# Design review: an antibody Fv against an SCP2 domain

The starting design was an antibody Fv set against a helix and a neighbouring acidic patch on an SCP2 sterol-binding domain-containing protein from a Deltaproteobacteria bacterium.

Target sequence: MLGDTKAKGGKKLMSVSTPREFMVDVLPAKLNADPARLAGLDVSILLNIKGDEGGDWVIRIKEQKVEVYEGEIDKPTINIKIKDSDYVKLVNGELSGPRAFMTGKLKFKGDMSAALKLQKLGII

Starting design: VH: EVQLQQSGPELVKPGASVKMSCKASGYTFTSHNMHWVKQKPGQGLEWIGFISPKSGNTKYNEKFKGKATLTSDKSSSTAYMELSSLTSKDSAVYYCARDTGPPTGLDYWGQGTTLTVSS VL: DVLMTQTPLSLPVSLGDQASISCRSSQSLSKSVGNPLLEWYLQKPGQSPKLLIYKVSNRFSGVPDRFSGSGSGTDFTLKISRVEAEDLGVYYCFQGYFSHRTFGGGTKLEIK

Modelled complex:
């Protein structure tokens, strides 16, 4: 299967061991380094990652800035649910977003166009 | 004004359990994780874990798994910690502390609950 | 587990002195170009801890500008440019980079 050999999003360090490494280190650095990619976005993402290495994460994108924190938010633009091991595979490029959604490993509530933008940003 | 009001001091015998409380006011309780921290007399701070009041999800320091159980009650805006199988090593002041969310940090702390386990 | 080692254990000063407190982690709190989740807290005598610094160098709301934080990797420093009486107490560093959070052992700032 050759469909997922393409690097997603960031330039460096695509290999993380836990969702937390991605959320606190990789993702904020990647997105804030290229604010132009965030133009026109005003969204909040609630990411519920199940498992011992998981957690509840909020990603807030507004005014070409990204905040990522562990916590919850009421009425997010999109709510995503996924297992910790599946999320690690997804952000490391070992599992594609479309395949994760299609097989039920990734579930979301919210607008599909928002989900596709998050995929292009490497969030999912 | 954000306040975290903790339950009063506890004096208990070895082998018992205790459940202490942390009542929150002045903010939306379900929007902030609640952390718990131990401080033995004359010693430093030790992180126990946190609870998400909205989902009920918890994270524990491995040293406290099986010792501490974190719960919360949305209707009363109260977080709880139960400590089981008490020994003298559990004698300490226990704090609850609110996670600010962004940008990070424990921005409000309770006054502490003193637990004494006497033999 | 990540150990957070603070030095010195006790720091006696005169009012108006500069003070410097070190915090070393047993593992790097930076993997790439990220900003470590490294915080500083002050616990004054008889009080609960208070947040001073978050993300290494950012002062929390209401914290005087005589407090500054710096560092990267495994080595972090809190400096107080002119110690005042209200600054006395025990200082703790704290890492939230790893899931298992850890406090440093504390540094007591006290009058000579």
């Amino acid at each position: 299967m050759l469909g997922d050999t393409k690097a997603k999003g960031g330039k460096k360090l695509m290999s993380v061991s836990t969702p937390r490494e991605f959320m606190v280190d990789v993702l904020p650095a990647k997105l804030n380094a290229d604010p132009a990619r965030l133009a026109g976005l005003d969204v909040s993402i609630l990411l519920n990652i199940k498992g011992d290495e998981g957690g509840d994460w909020v990603i807030r994108i507004k005014e070409q800035k990204v905040e990522v924190y562990e916590g919850e938010i009421d009425k997010p633009t999109i709510n995503i649910k996924i297992k910790d091991s599946d999320y690690v595979k997804l952000v490391n490029g070992e599992l594609s977003g479309p395949r994760a959604f299609m097989t039920g490993k990734l579930k979301f509530k919210g607008d599909m166009s928002a989900a596709l933008k998050l995929q292009k940003l490497g969030i999912i | 004004e954000v306040q975290l009001q903790q339950s009063g001091p506890e004096l208990v015998k070895p082998g018992a359990s205790v459940k202490m409380s942390c009542k929150a006011s002045g903010y939306t309780f379900t929007s902030h994780n609640m952390h718990w921290v131990k401080q033995k007399p004359g010693q430093g701070l030790e992180w126990i874990g946190f609870i998400s009041p909205k989902s009920g999800n918890t994270k524990y320091n491995e040293k406290f798994k099986g010792k501490a159980t974190l719960t919360s009650d949305k209707s009363s805006s109260t977080a709880y910690m139960e400590l089981s199988s008490l020994t003298s090593k559990d004698s300490a002041v226990y704090y609850c502390a609110r996670d600010t969310g962004p940008p990070t940090g424990l921005d409000y702390w309770g006054q502490g609950t003193t637990l004494t386990v006497s033999s | 587990d990540v150990l957070m080692t603070q030095t010195p254990l006790s720091l006696p000063v005169s009012l108006g002195d500069q003070a410097s407190i070190s915090c070393r982690s047993s593992q790097s709190l930076s993997k790439s170009v990220g900003n470590p989740l490294l915080e500083w807290y002050l616990q004054k005598p008889g009080q609960s801890p208070k947040l001073l610094i978050y993300k290494v160098s950012n002062r929390f709301s209401g914290v005087p500008d005589r407090f500054s934080g710096s560092g990267s990797g495994t080595d972090f420093t809190l400096k107080i440019s002119r110690v005042e009486a209200e600054d006395l107490g025990v200082y703790y560093c704290f890492q939230g980079y790893f899931s298992h959070r850890t406090f440093g052992g504390g540094t007591k700032l006290e009058i000579k």

All structures, and all gains, losses and ties in binding, were computed rather than measured. Numbering is sequential along each chain.

The light chain covered the target's helix from Arg20 to Asp25. The heavy chain met the adjoining strands and loops, with CDR-H2 at target Asp56, Glu72 and Asp74, and CDR-H3 at target Tyr69.

## The light chain along the helix

Following light-chain S32K, V33Y and L37Q, the binder was predicted to bind less tightly than the starting design. Tyr33 reached target Ala29, but Lys32 lost serine's hydrogen bonds to target Asp25, and Gln37 lost leucine's packing against target Val24. The new contact apparently could not repay those losses, and the start remained the running best.

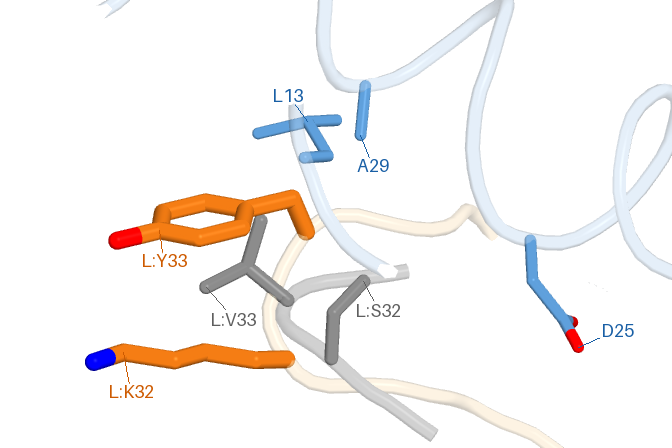
Light-chain S32K and V33Y near target Leu13, Asp25 and Ala29, with old side chains gray, new ones orange and target residues blue. Dashes in these pictures mark polar contacts in a single prediction; the discussion ignores those that don't recur across predictions.

Next came light-chain L37I, G96D and Y97P, which badly hurt predicted binding. The pose shifted, and these positions lost their backbone hydrogen bonds to target Arg20 and their contacts with target Val24 and Asp25. Proline may have distorted CDR-L3, though its effect was not isolated.

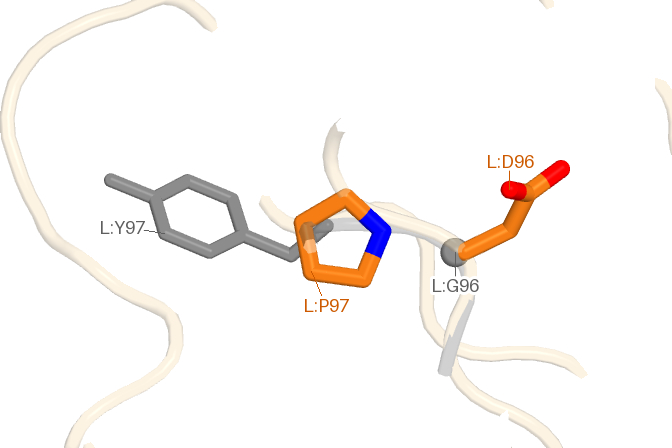
Light-chain Y97P and G96D, with the old binder superposed on the new pose.

With the running best as the baseline, heavy-chain P102V with light-chain K31E and S32T sharply lowered predicted affinity. Val102 still rested on target Tyr69, but Glu31 lost lysine's salt bridge to target Glu21, and Thr32 touched target Asp25 without serine's hydrogen bonds. A negative charge probably suited this acidic stretch poorly.

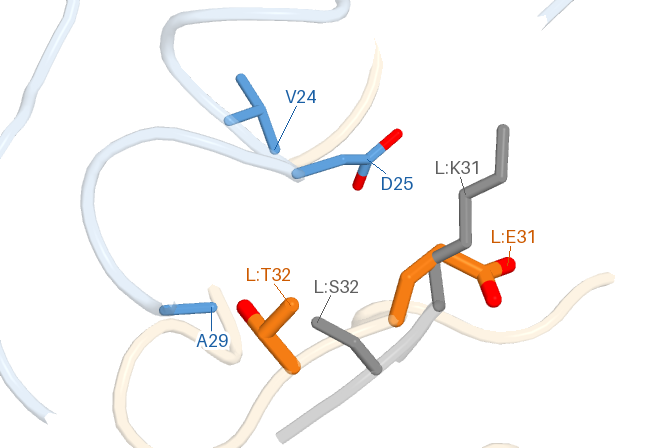
Light-chain K31E and S32T near target Val24, Asp25 and Ala29, with the old binder superposed on the new pose.

Taken alone, the light-chain Y97N mutant was expected to bind about as tightly as the running best. Asparagine kept the backbone hydrogen bond to target Arg20 but gave up tyrosine's contacts with target Val24 and Asp25, and CDR-L1 also lost hydrogen bonds to that aspartate. The contacts did not explain the tie, and Tyr97 stayed.

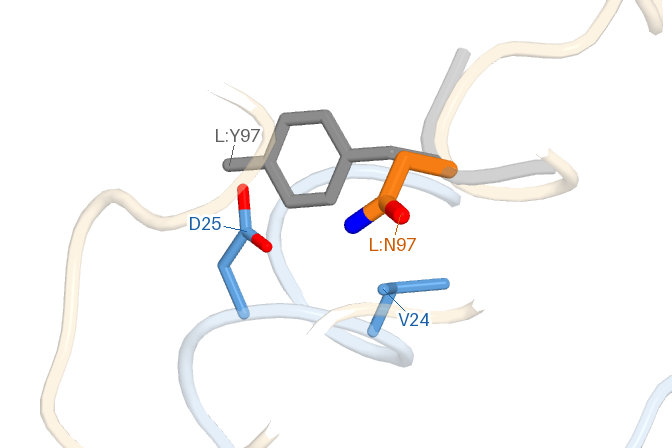
Light-chain Y97N beside target Val24 and Asp25.

Relative to the running best, light-chain G34N seemed to favor complex formation in the predictions. Glycine had only grazed target Asp25, whereas asparagine hydrogen-bonded to its backbone. That bond apparently outweighed the loss of light-chain Ser32's hydrogen bonds to the same residue and heavy-chain Lys54's salt bridge to target Asp74. G34N was carried forward.

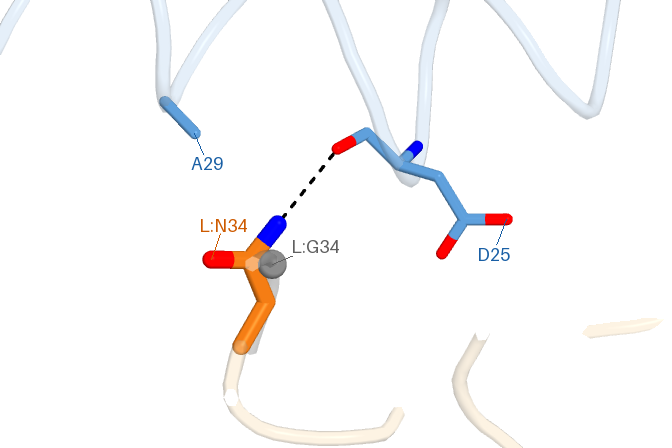
Light-chain G34N beside target Asp25 and Ala29.

## The acidic patch

Following heavy-chain S31D and S55F, the binder was predicted to bind far less tightly. Ser31 had only skirted the target, while Ser55 had hydrogen-bonded to target Asp56 and Glu72, which a phenyl ring cannot do. No reliable pose emerged, so the new contacts were unknown.

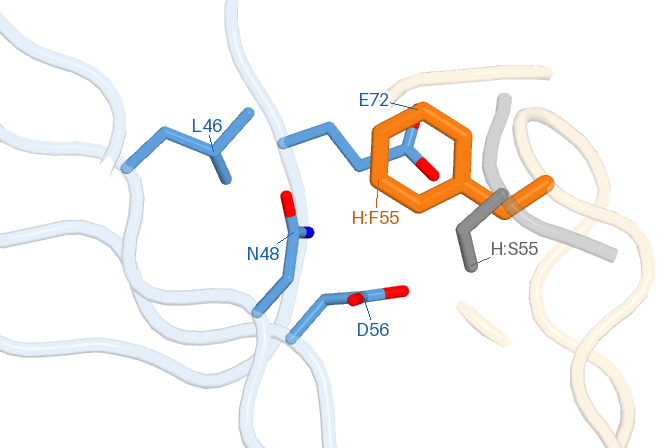
Heavy-chain S55F near target Leu46, Asn48, Asp56 and Glu72.

The next mutant combined heavy-chain S31N and S55Y. It severely hurt modelled binding and could not be placed with confidence. Since position 31 stayed uncharged this time, suspicion fell on the bulky ring replacing a small hydrogen-bond donor beside target Asp56 and Glu72.

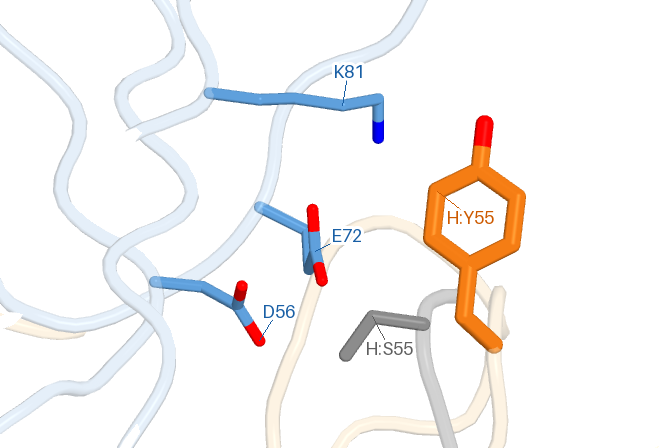
Heavy-chain S55Y, superposed on the earlier pose, near target Asp56, Glu72 and Lys81.

## Across the helix and the strands

Against the running best, heavy-chain S31E with light-chain Y97R raised predicted affinity. Glu31 remained peripheral, like the serine before it. Arg97 exchanged tyrosine's contacts with target Arg20, Val24 and Asp25 for packing and a salt bridge with target Glu21, and heavy-chain Lys54 regained its bridge to target Asp74. Charge pairing plausibly helped, although neither mutation was tested alone. Both were kept.

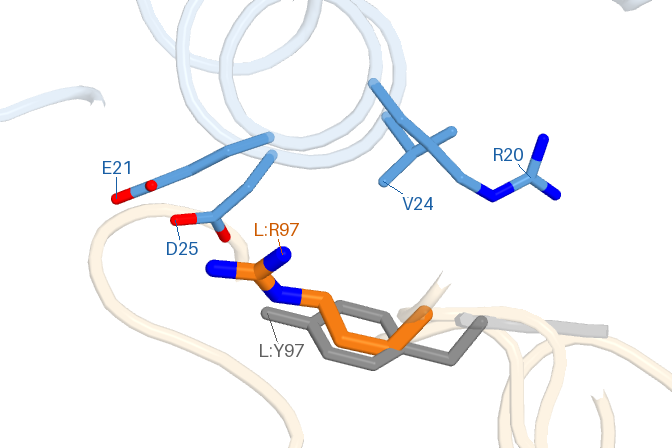
Light-chain Y97R among target Arg20, Glu21, Val24 and Asp25.

Taken together, heavy-chain S55F and G101M with light-chain S32A were expected to weaken binding greatly. Ser55 had bonded to target Asp56 and Glu72, Gly101 had brushed target Tyr69, and Ser32 had held target Asp25. Without a dependable new pose, crowding at position 55 remained only an inference.

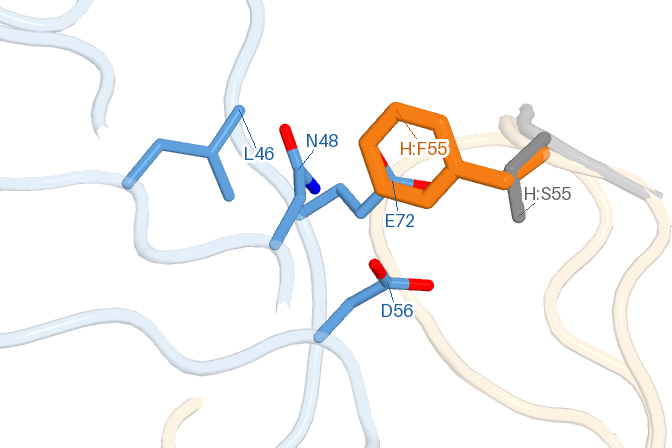
Heavy-chain S55F, superposed on the earlier pose, near target Leu46, Asn48, Asp56 and Glu72.

Relative to the running best, light-chain L37T strongly disfavored modelled complex formation. Threonine lost leucine's contact with target Val24, the pose moved, and light-chain Lys31 and Ser32 lost their backbone hydrogen bonds to target Asp25. Leucine's longer, nonpolar side chain probably braced the loop against the helix.

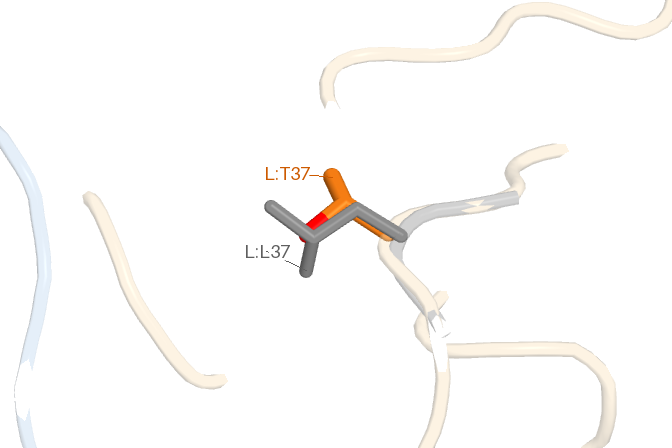
Light-chain L37T, with the old binder superposed on the new pose.

Following heavy-chain S55W and G101H, predicted binding was far weaker. Rings replaced small residues that had faced target Asp56, Glu72 and Tyr69, and no trustworthy pose resulted. This again suggested too little room at position 55, though His101 may have contributed.

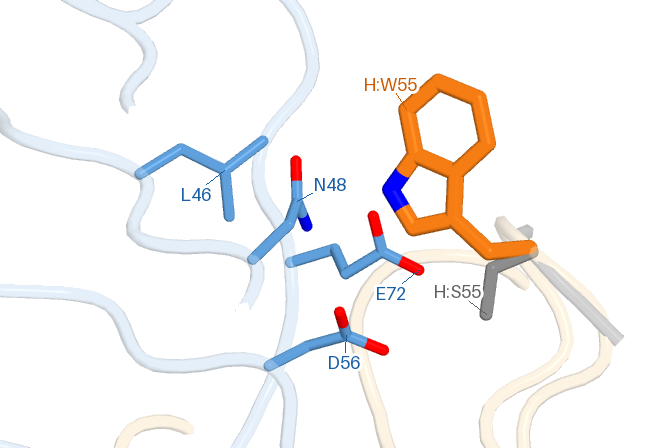
Heavy-chain S55W, superposed on the earlier pose, near target Leu46, Asn48, Asp56 and Glu72.

Then came heavy-chain S52N and T104Y with light-chain S32F, which helped predicted binding. Asn52 kept serine's hydrogen bond to target Glu72 and added one to target Asp56. Where Thr104 had made no lasting contact, tyrosine lay against target Val68 and Tyr69 and hydrogen-bonded to the valine's backbone. Phe32 retained the backbone bond to target Asp25 and extended onto target Met14 and Val26.

Burying more nonpolar surface plausibly outweighed the polar contacts lost, including light-chain Arg97's salt bridge to target Glu21. No single mutation could be credited, and all three entered the running best.

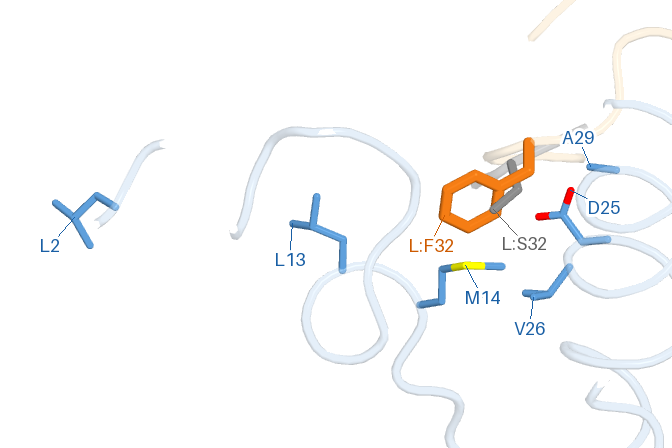
Light-chain S32F among target residues including Met14, Asp25 and Val26.

With that design as the baseline, light-chain V33K and R101W greatly lowered computed affinity. Val33 had by then settled against target Asp25, Pro28 and Ala29, and lysine kept none of those contacts. Trp101 packed against target Arg20, removing a like-charge pairing but also arginine's salt bridge to target Glu70. Either loss could have mattered.

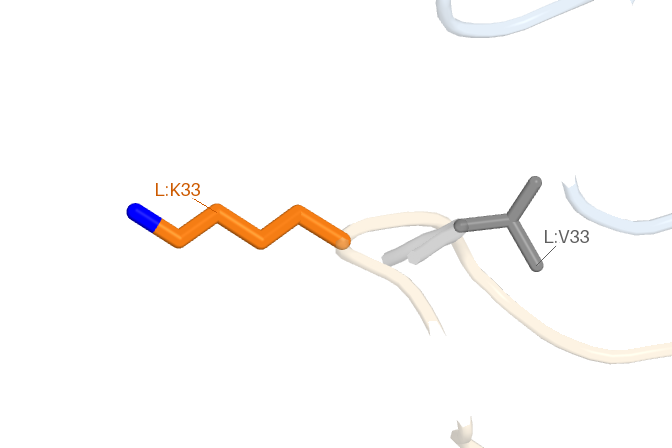
Light-chain V33K, with the old binder superposed on the new pose.

Taken as a pair, heavy-chain Y104L and light-chain V33N were expected to loosen binding. Leu104 still touched target Tyr69 but lost tyrosine's packing and hydrogen bond with target Val68. Asn33 gave up valine's hold on the helix and merely brushed target Ala29. Both sites seemed to fit less closely.

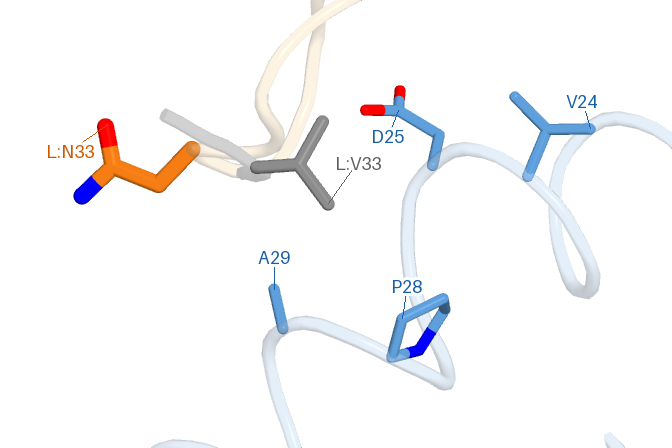
Light-chain V33N near target Val24, Asp25, Pro28 and Ala29.

Relative to the running best, heavy-chain E31S and K54F with light-chain K31E were predicted to disfavor complex formation strongly. Heavy-chain Ser31 removed a like charge near target Asp74, but Phe54 touched target Glu72 without lysine's salt bridge. Light-chain Glu31 faced target Glu21, and its neighbours lost their backbone bonds to target Asp25. Poorer charge matching overall was a likely cause.

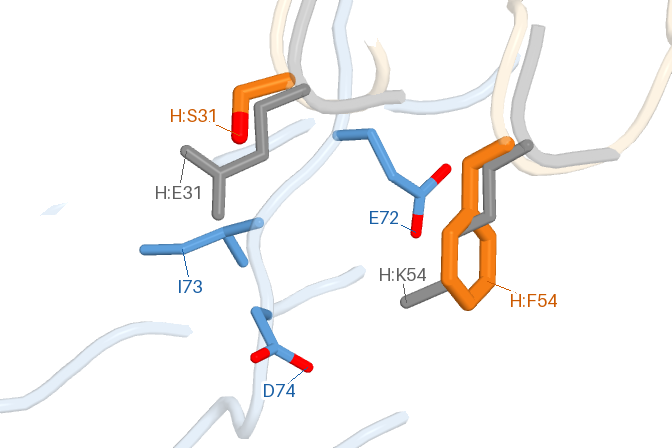
Heavy-chain K54F and E31S beside target Glu72, Ile73 and Asp74.

## The whole interface

The best design carried heavy-chain S31E, S52N and T104Y with light-chain S32F, G34N and Y97R. It was predicted to bind far better than the start, with a confidently modelled interface.

Final design: VH: EVQLQQSGPELVKPGASVKMSCKASGYTFTEHNMHWVKQKPGQGLEWIGFINPKSGNTKYNEKFKGKATLTSDKSSSTAYMELSSLTSKDSAVYYCARDTGPPYGLDYWGQGTTLTVSS VL: DVLMTQTPLSLPVSLGDQASISCRSSQSLSKFVNNPLLEWYLQKPGQSPKLLIYKVSNRFSGVPDRFSGSGSGTDFTLKISRVEAEDLGVYYCFQGRFSHRTFGGGTKLEIK

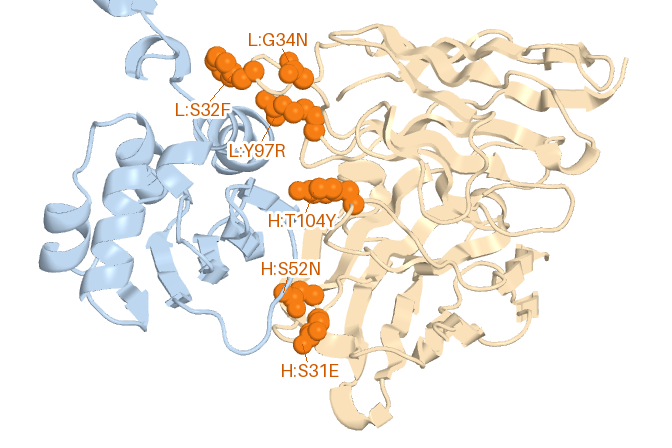
The final complex, with the target pale blue, the binder pale orange and side chains changed from the start as orange spheres.

Along the helix, the predictions favored nonpolar packing around backbone hydrogen bonds to target Asp25. Light-chain Leu37 on target Val24 and light-chain Asn34 had the clearest support, both from single mutants. Combined mutants supported an aromatic ring at light-chain 32 and a compact hydrophobic residue at 33. Light-chain 97 was more permissive, accepting tyrosine, asparagine or arginine.

On the strands and loops, the predictions favored small hydrogen-bond donors at heavy-chain 52, 55 and 57 around target Asp56 and Glu72, with heavy-chain Tyr104 covering target Val68 and Tyr69. Heavy-chain Lys54 and light-chain Arg101 supplied positive partners for target Glu72 and Glu70, respectively.

The predictions argued against replacing light-chain Leu37, since even the mutant carrying isoleucine lost that position's contact. They also disfavored every mutant with an aromatic residue at heavy-chain 55 or glutamate at light-chain 31, although those changes always came with others.